Biochemist: The target is a DUF1795 domain-containing protein from Inquilinus: MAQTSVNRDFSVSVPDDWTDRTMTIFAAPAKAGQAVTPNILVASDRVKPGEDLSAFVSRQVHDLKHRAQDFRLKLQREGVLDGRDCIEIVFRWNSVEQGFLQQRQVYAMIDDARVMTITNTARESEFEVADQTFQRILGTFSWARAAAG

The starting minibinder is: MKIVRITVEADGEEEVYEIDLDASDEEVRAELSKKGIDFGPLLSPSPPSRYARLLASMVALRYGLDPDQKRKIAQVIKQFEKKPAVFRFSLFES

Predicted complex (target, then binder):
């Protein structure tokens, strides 16, 4: 038996062989008649020793190809997120019950060991509109640096 | 064994749910009831809303969940879909 703190704001005891894979989803309320409901998923992962951002993303794409049915990568490009280099991918996959879904994922290093992933998901047919909202929200992103200190 | 922890922030309050994704729907409901959580028909046979299923699919893709596991998550999301909410998911597996 062991204790593991899974967040700085709280603690919980979990078995020693469990892995914390926390993600956060910001979701607007569902509204009747609205075709597109905004959402953003934020998560972090650890890189392997010696793995840079490009290698990490390549590994994620490889894993997605094996995990997601009918996966198709539509875009992979380098960019900048609030002054830090990032890599973006856009892909679609078959969720089966809901047909084809599409994501944009933005990856950036938090520090030497951790990568942040910011994701927006929509039905493939609705993605262009959803993506416009996502890009606007990303435009307000800032890294957690105290402005006044 | 896969345990998902779902933290929901809504209406200025925070609620925490821990669900064994490999347990039966009846076992999940019973466990939540013991903690005083009144979900009503948490795992209803009727499908969750389109939006709840979309959010559950994001989680399922990232966590590599099967359809039964995804459905459990969708039902939790369904309970909060009509109000602004922040969902935090943590997956613990062995």
């Amino acid at each position: 038996m062991a204790q593991t703190s899974v967040n700085r704001d709280f603690s919980v005891s979990v078995p020693d062989d469990w892995t914390d894979r926390t993600m956060t989803i910001f979701a607007a309320p569902a509204k009747a008649g609205q075709a597109v409901t905004p959402n953003i998923l934020v998560a972090s992962d650890r890189v392997k020793p010696g793995e840079d951002l490009s290698a990490f993303v390549s590994r994620q794409v490889h894993d997605l190809k094996h995990r997601a049915q009918d996966f198709r990568l539509k875009l992979q490009r380098e960019g900048v997120l609030d002054g830090r280099d990032c890599i973006e991918i856009v892909f679609r996959w078959n969720s089966v019950e809901q047909g084809f879904l599409q994501q944009r994922q933005v990856y950036a290093m938090i520090d030497d060991a951790r990568v942040m992933t910011i994701t927006n998901t929509a039905r493939e047919s609705e993605f262009e509109v959803a993506d416009q909202t996502f890009q606007r929200i990303l435009g307000t992103f800032s890294w957690a640096r105290a402005a006044a200190g | 064994m896969k345990i998902v922890r779902i933290t929901v922030e809504a209406d200025g309050e925070e609620e925490v749910y821990e669900i064994d994704l490999d347990a039966s729907d009846e076992e999940v409901r019973a466990e939540l009831s013991k903690k005083g959580i009144d979900f009503g028909p948490l795992l209803s046979p009727s499908p969750p809303s389109r939006y709840a299923r979309l959010l559950a699919s994001m989680v399922a893709l990232r966590y590599g969940l099967d359809p039964d596991q995804k459905r459990k998550i969708a039902q939790v999301i369904k309970q909060f879909e009509k109000k602004p909410a922040v969902f935090r998911f943590s997956l613990f597996e062995s």

How does it sit?

Structural biologist: Structures and outcomes here are all predicted, not measured. The binder's second helix lies across target M23, L41 and T121, while its third strand pairs with the target strand running from M23 to A27. Salt bridges dot the edges.

Biochemist: The first step replaces I with V at position 3, which has no steady contact, and F with D at 89, which pairs with the backbone of target M23 and rests against M23 and I25. Is the binder improved?

Structural biologist: It appears not; predicted binding worsens greatly, and no reliable pose emerges. A charge on that greasy patch is the likelier culprit, though neither replacement is isolated.

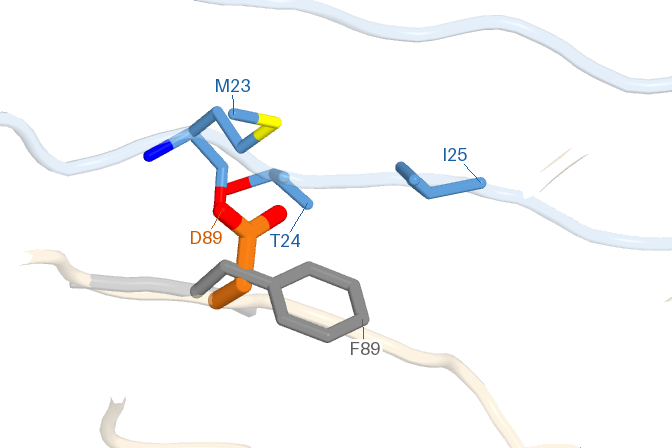
F to D at 89, overlaid on the parent's pose near target M23 and I25, with the old side chain gray, the new orange and target residues blue. In every panel, a dashed line is a polar contact in that particular model; the text follows the consensus of the predictions, so the two can differ.

Biochemist: Binder R5 leans on target F10. Does R to H at position 5 damage the interface?

Structural biologist: No, binding likely holds. Histidine makes no lasting contact, so that one seems dispensable.

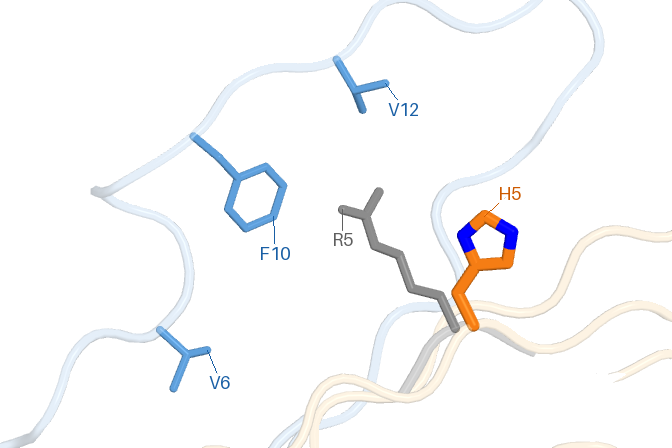
R to H at 5, near target V6, F10 and V12.

Biochemist: Binder R62 touches target M23 and A43, hydrogen-bonds through its backbone to R21, and forms a salt bridge with D45. Is binding lower or higher after R to I at 62?

Structural biologist: Far lower in the prediction, with no dependable pose. Isoleucine presumably lacks the reach and charge to engage target D45.

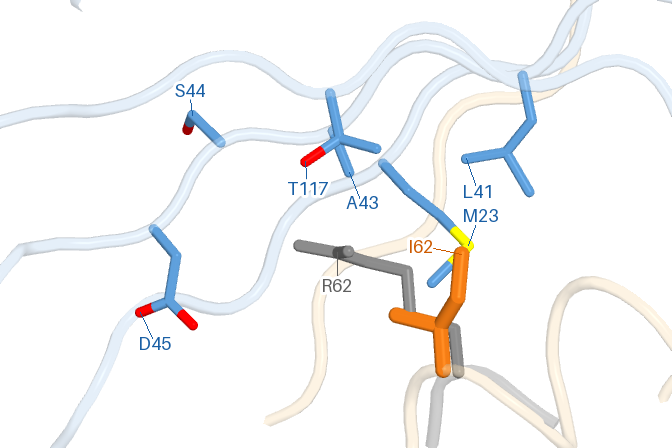
R to I at 62, near target M23, A43 and D45.

Biochemist: Does V to A at 86, which sits against target F26, compromise binding relative to the parent sequence?

Structural biologist: No, it is predicted to match it. Alanine still reaches F26, so a small side chain apparently suffices.

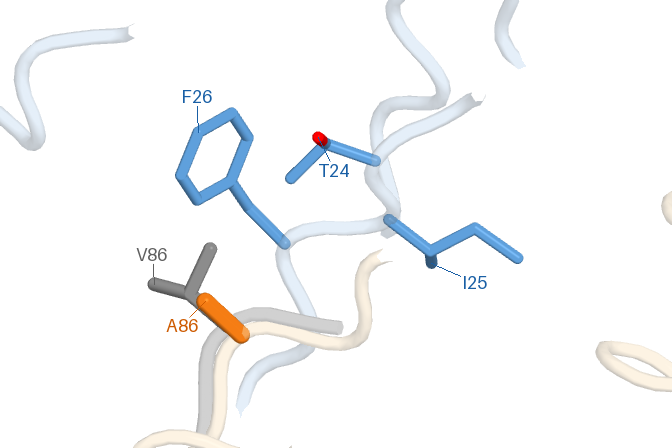
V to A at 86, beside target F26.

Biochemist: Binder F87 pairs with the backbone of target I25 and touches A27. Is binding preserved, improved or reduced following F to M at 87?

Structural biologist: Preserved, by prediction. The A27 contact goes but the backbone pairing stays, suggesting the ring is optional.

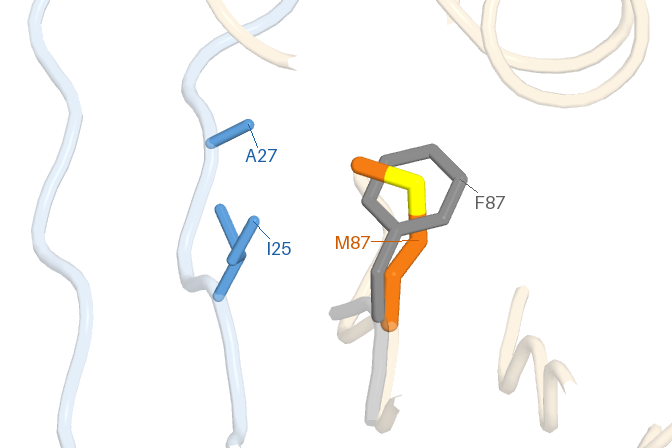
F to M at 87, near target I25 and A27.

Biochemist: Next come M to A at 58, which contacts target N39, L41 and T121, and F to V at 89, over target M23 and I25. Is the binder improved?

Structural biologist: It appears so, and this becomes the parent sequence. Binder A58 keeps only T121, V89 keeps its pairing and contact with M23, and binder F87 now reaches I25. Smaller nonpolar side chains may let helix and strand settle better, but I can't divide the credit.

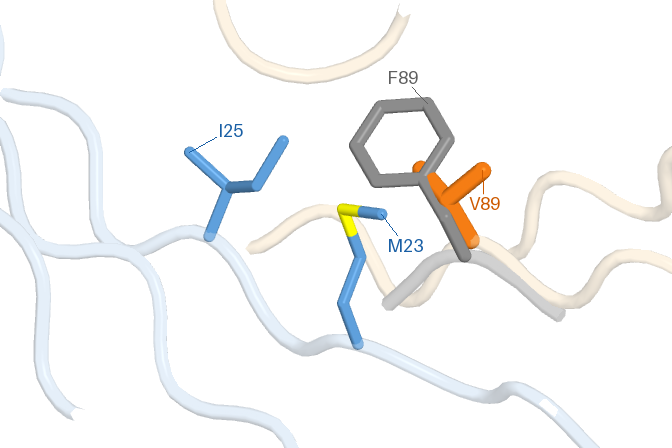
F to V at 89, near target M23 and I25.

Biochemist: Take R to Q at 5, now without steady contact, G to E at 64, grazing target R67, and V to A at 86, against target F26. Do they damage the interface?

Structural biologist: Yes, binding likely suffers, although binder E64 gains a salt bridge with R67 and A86 keeps F26. Since A86 is tolerated earlier and position 5 seems unimportant, I suspect the loop misses glycine's flexibility.

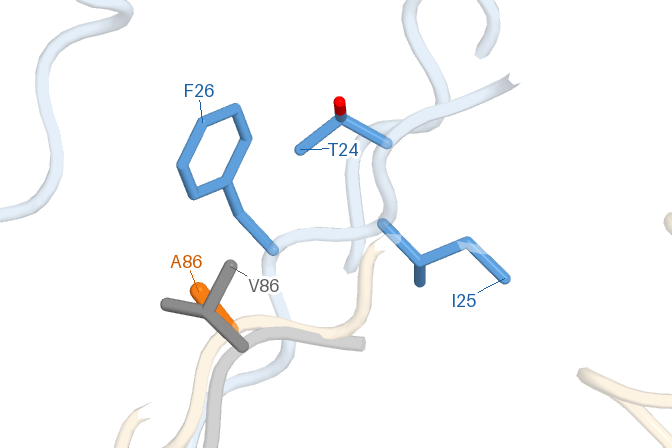
V to A at 86, near target T24, I25 and F26.

Biochemist: Binder R50 bridges to target E126 while lying against the like-charged R123; binder F87 covers target I25 and A27. Is binding lower or higher after R to E at 50 with F to H at 87?

Structural biologist: Lower, as modelled. E50 bridges to R123 instead. H87 keeps only its backbone pairing, and binder A85 unpairs from target A27. A more polar residue at 87 may loosen the strand, though the charge reversal could also be responsible.

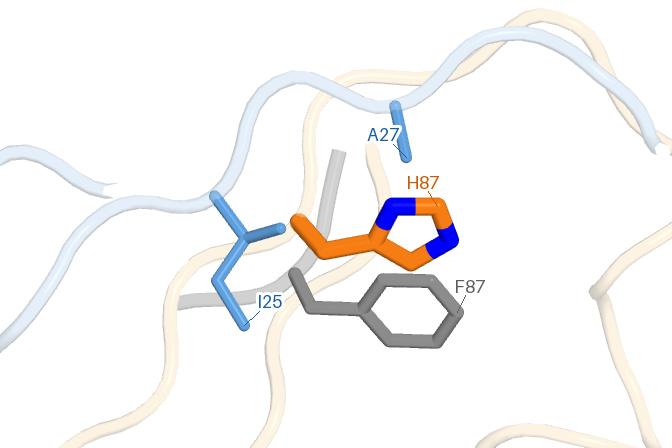
F to H at 87, near target I25 and A27.

Biochemist: Binder P48 has no steady target contact. Does P to E at 48 compromise binding?

Structural biologist: No, it's a predicted improvement, and it is carried forward. Glutamate makes no steady contact either, and binder F92 leaves target W18, so contacts don't explain the gain. Perhaps glutamate suits the start of the helix.

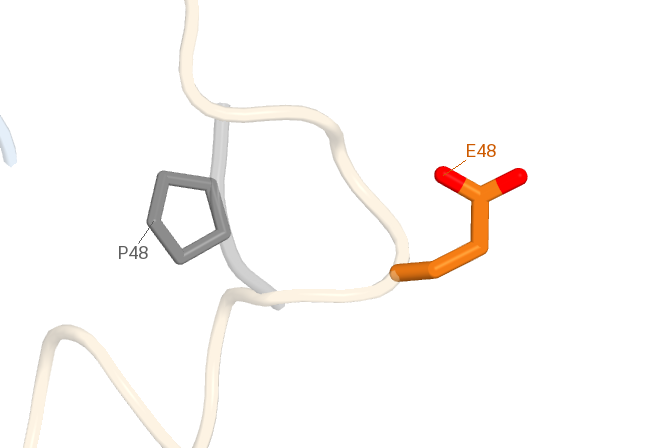
P to E at 48, with the old binder overlaid on the new pose and no target residue close enough to draw.

Biochemist: Binder L54 nestles against target L101, T121 and A122, and binder E93 bridges to target R21. Is binding preserved, improved or reduced following L to F at 54 and E to F at 93?

Structural biologist: Sharply reduced, the prediction says. F54 retains only L101, and F93 merely brushes target D17 and W18. The ring may fit poorly at 54, and the lost salt bridge probably costs too.

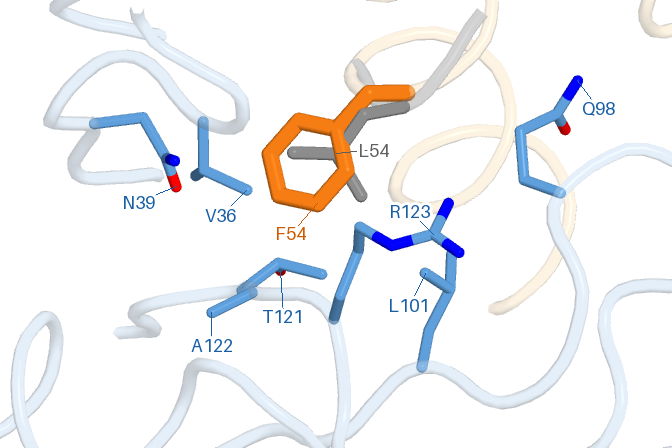
L to F at 54, near target L101, T121 and A122.

Biochemist: Binder S57 hydrogen-bonds to target Q98, and binder V89 lies on target M23. Is the binder improved by S to Y at 57 with V to Q at 89?

Structural biologist: It appears not; computed binding worsens drastically, leaving no trustworthy pose. Glutamine, like aspartate, may be too polar for 89, but tyrosine could also crowd Q98.

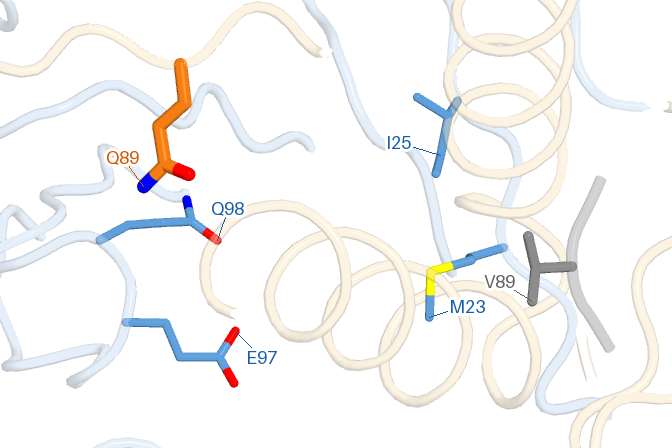
V to Q at 89, overlaid on the parent's pose near target M23 and I25.

Biochemist: Consider R to Y at 62, which engages target M23, A43, S44 and D45; K to G at 82, skimming target P29 and A30; and E to S at 93, bridged to target R21. Do they damage the interface?

Structural biologist: Yes, binding likely suffers. Y62 keeps M23 and A43, G82 skims P29, and S93 pairs with the backbone of target T19. The lost salt bridges are the probable cause.

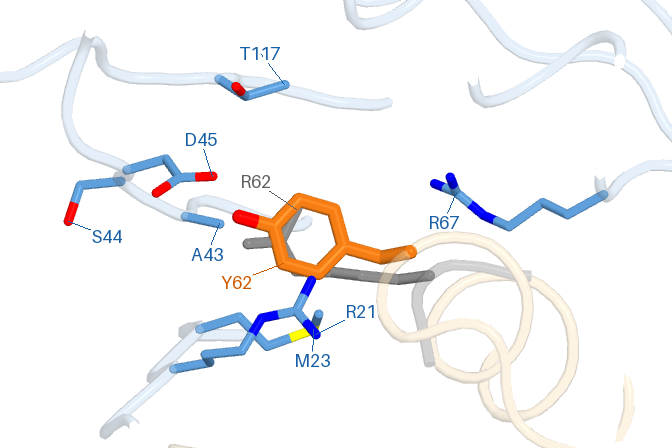
R to Y at 62, near target M23, A43 and D45.

Biochemist: Binder Y51 spreads over target A27, A30, T37 and N39, hydrogen-bonding to the backbone of A28 and P38. Binder E81 pairs with target A30, and binder V86 touches target F26. Is binding lower or higher after Y to N at 51, E to A at 81 and V to I at 86?

Structural biologist: Predicted higher, giving a new parent sequence. N51 touches only T37, A81 and I86 keep their predecessors' contacts, and binder P47 meets target K31. Removing tyrosine may let that target loop settle differently, but no replacement can be credited alone.

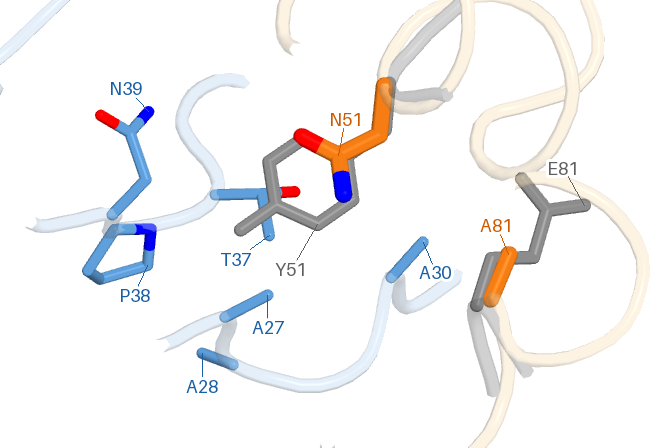
Y to N at 51 and E to A at 81, near target A28, A30 and T37.

Biochemist: Do T to V at 7, without steady contact, and K to D at 82, grazing target P29 and A30, compromise binding?

Structural biologist: No, the variant is expected to match the parent sequence, which stays. Contacts are unchanged, and both positions seem peripheral.

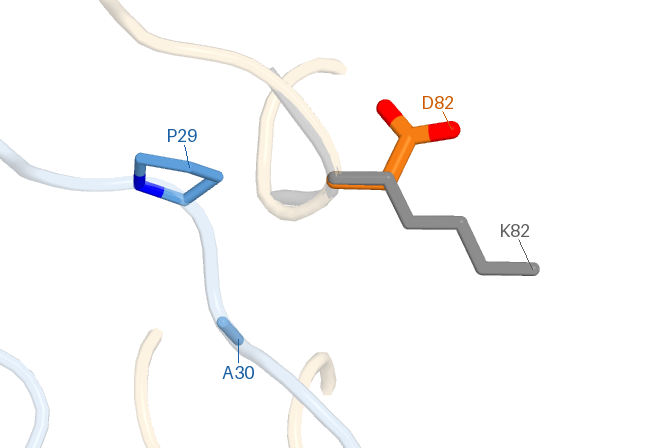
K to D at 82, near target P29 and A30.

Biochemist: Binder R62 still bridges to target D45. Binder Y63 touches target R21 and M23 and hydrogen-bonds to R21's backbone. Is binding preserved, improved or reduced following R to I at 62 with Y to H at 63?

Structural biologist: Heavily reduced in the model. I62 keeps only M23, and H63 stays in place without the hydrogen bond. Isoleucine's earlier solo result suggests it could account for this.

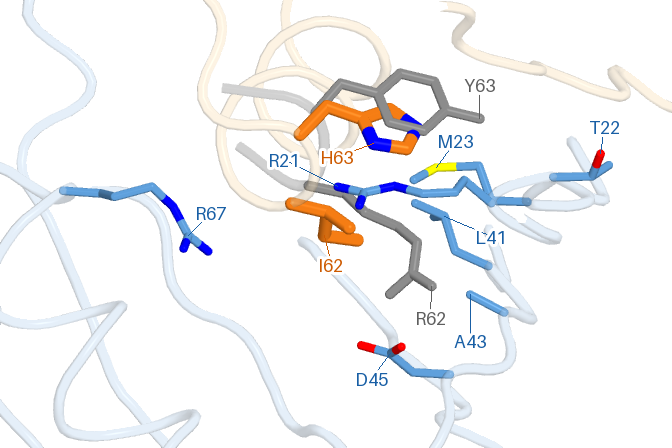
R to I at 62 and Y to H at 63, near target R21, M23 and D45.

Biochemist: Is the binder improved by E to S alone at 93, the partner of target R21?

Structural biologist: It appears not; predicted binding collapses, with no convincing pose. Serine cannot supply the salt bridge, which probably anchors the strand's end. Why the earlier combination containing S93 keeps a pose is unclear.

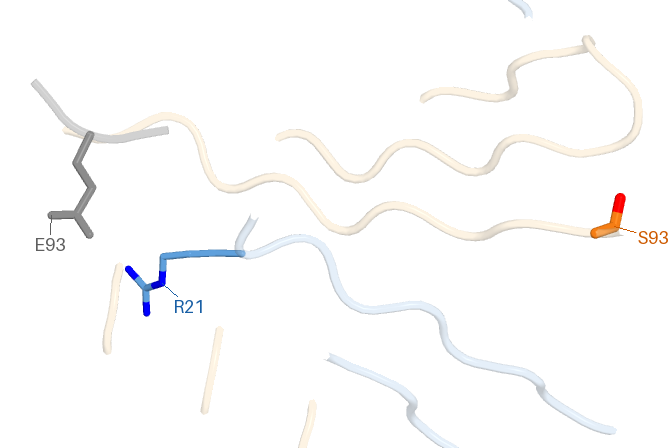
E to S at 93, overlaid on the parent's pose beside target R21.

Biochemist: Which design comes out best?

Structural biologist: The one carrying E48, N51, A58, A81, I86 and V89, predicted with a confident interface to bind far better than the start: MKIVRITVEADGEEEVYEIDLDASDEEVRAELSKKGIDFGPLLSPSPESRNARLLASAVALRYGLDPDQKRKIAQVIKQFAKKPAIFRVSLFES

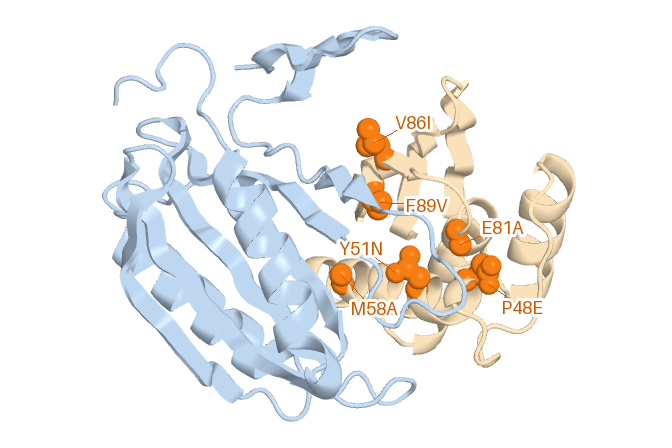
The final complex, target pale blue and binder pale orange, with side chains that differ from the start as orange spheres.

Biochemist: What does this target want?

Structural biologist: The predictions favor a binder strand, positions 85 to 89, paired with target M23 to A27, with nonpolar side chains at 86, 87 and 89. On the helix, binder L54 and L61 cover hydrophobic patches around target L101 and W93, while smaller residues suit 51 and 58, at least in combination, and glutamate suits 48. The clearest needs are arginine at 62 for target D45 and glutamate at 93 for target R21. The predictions argue against removing those charges and, less certainly, against polar residues at 89, bulky rings at 54 or 57, and losing glycine at 64.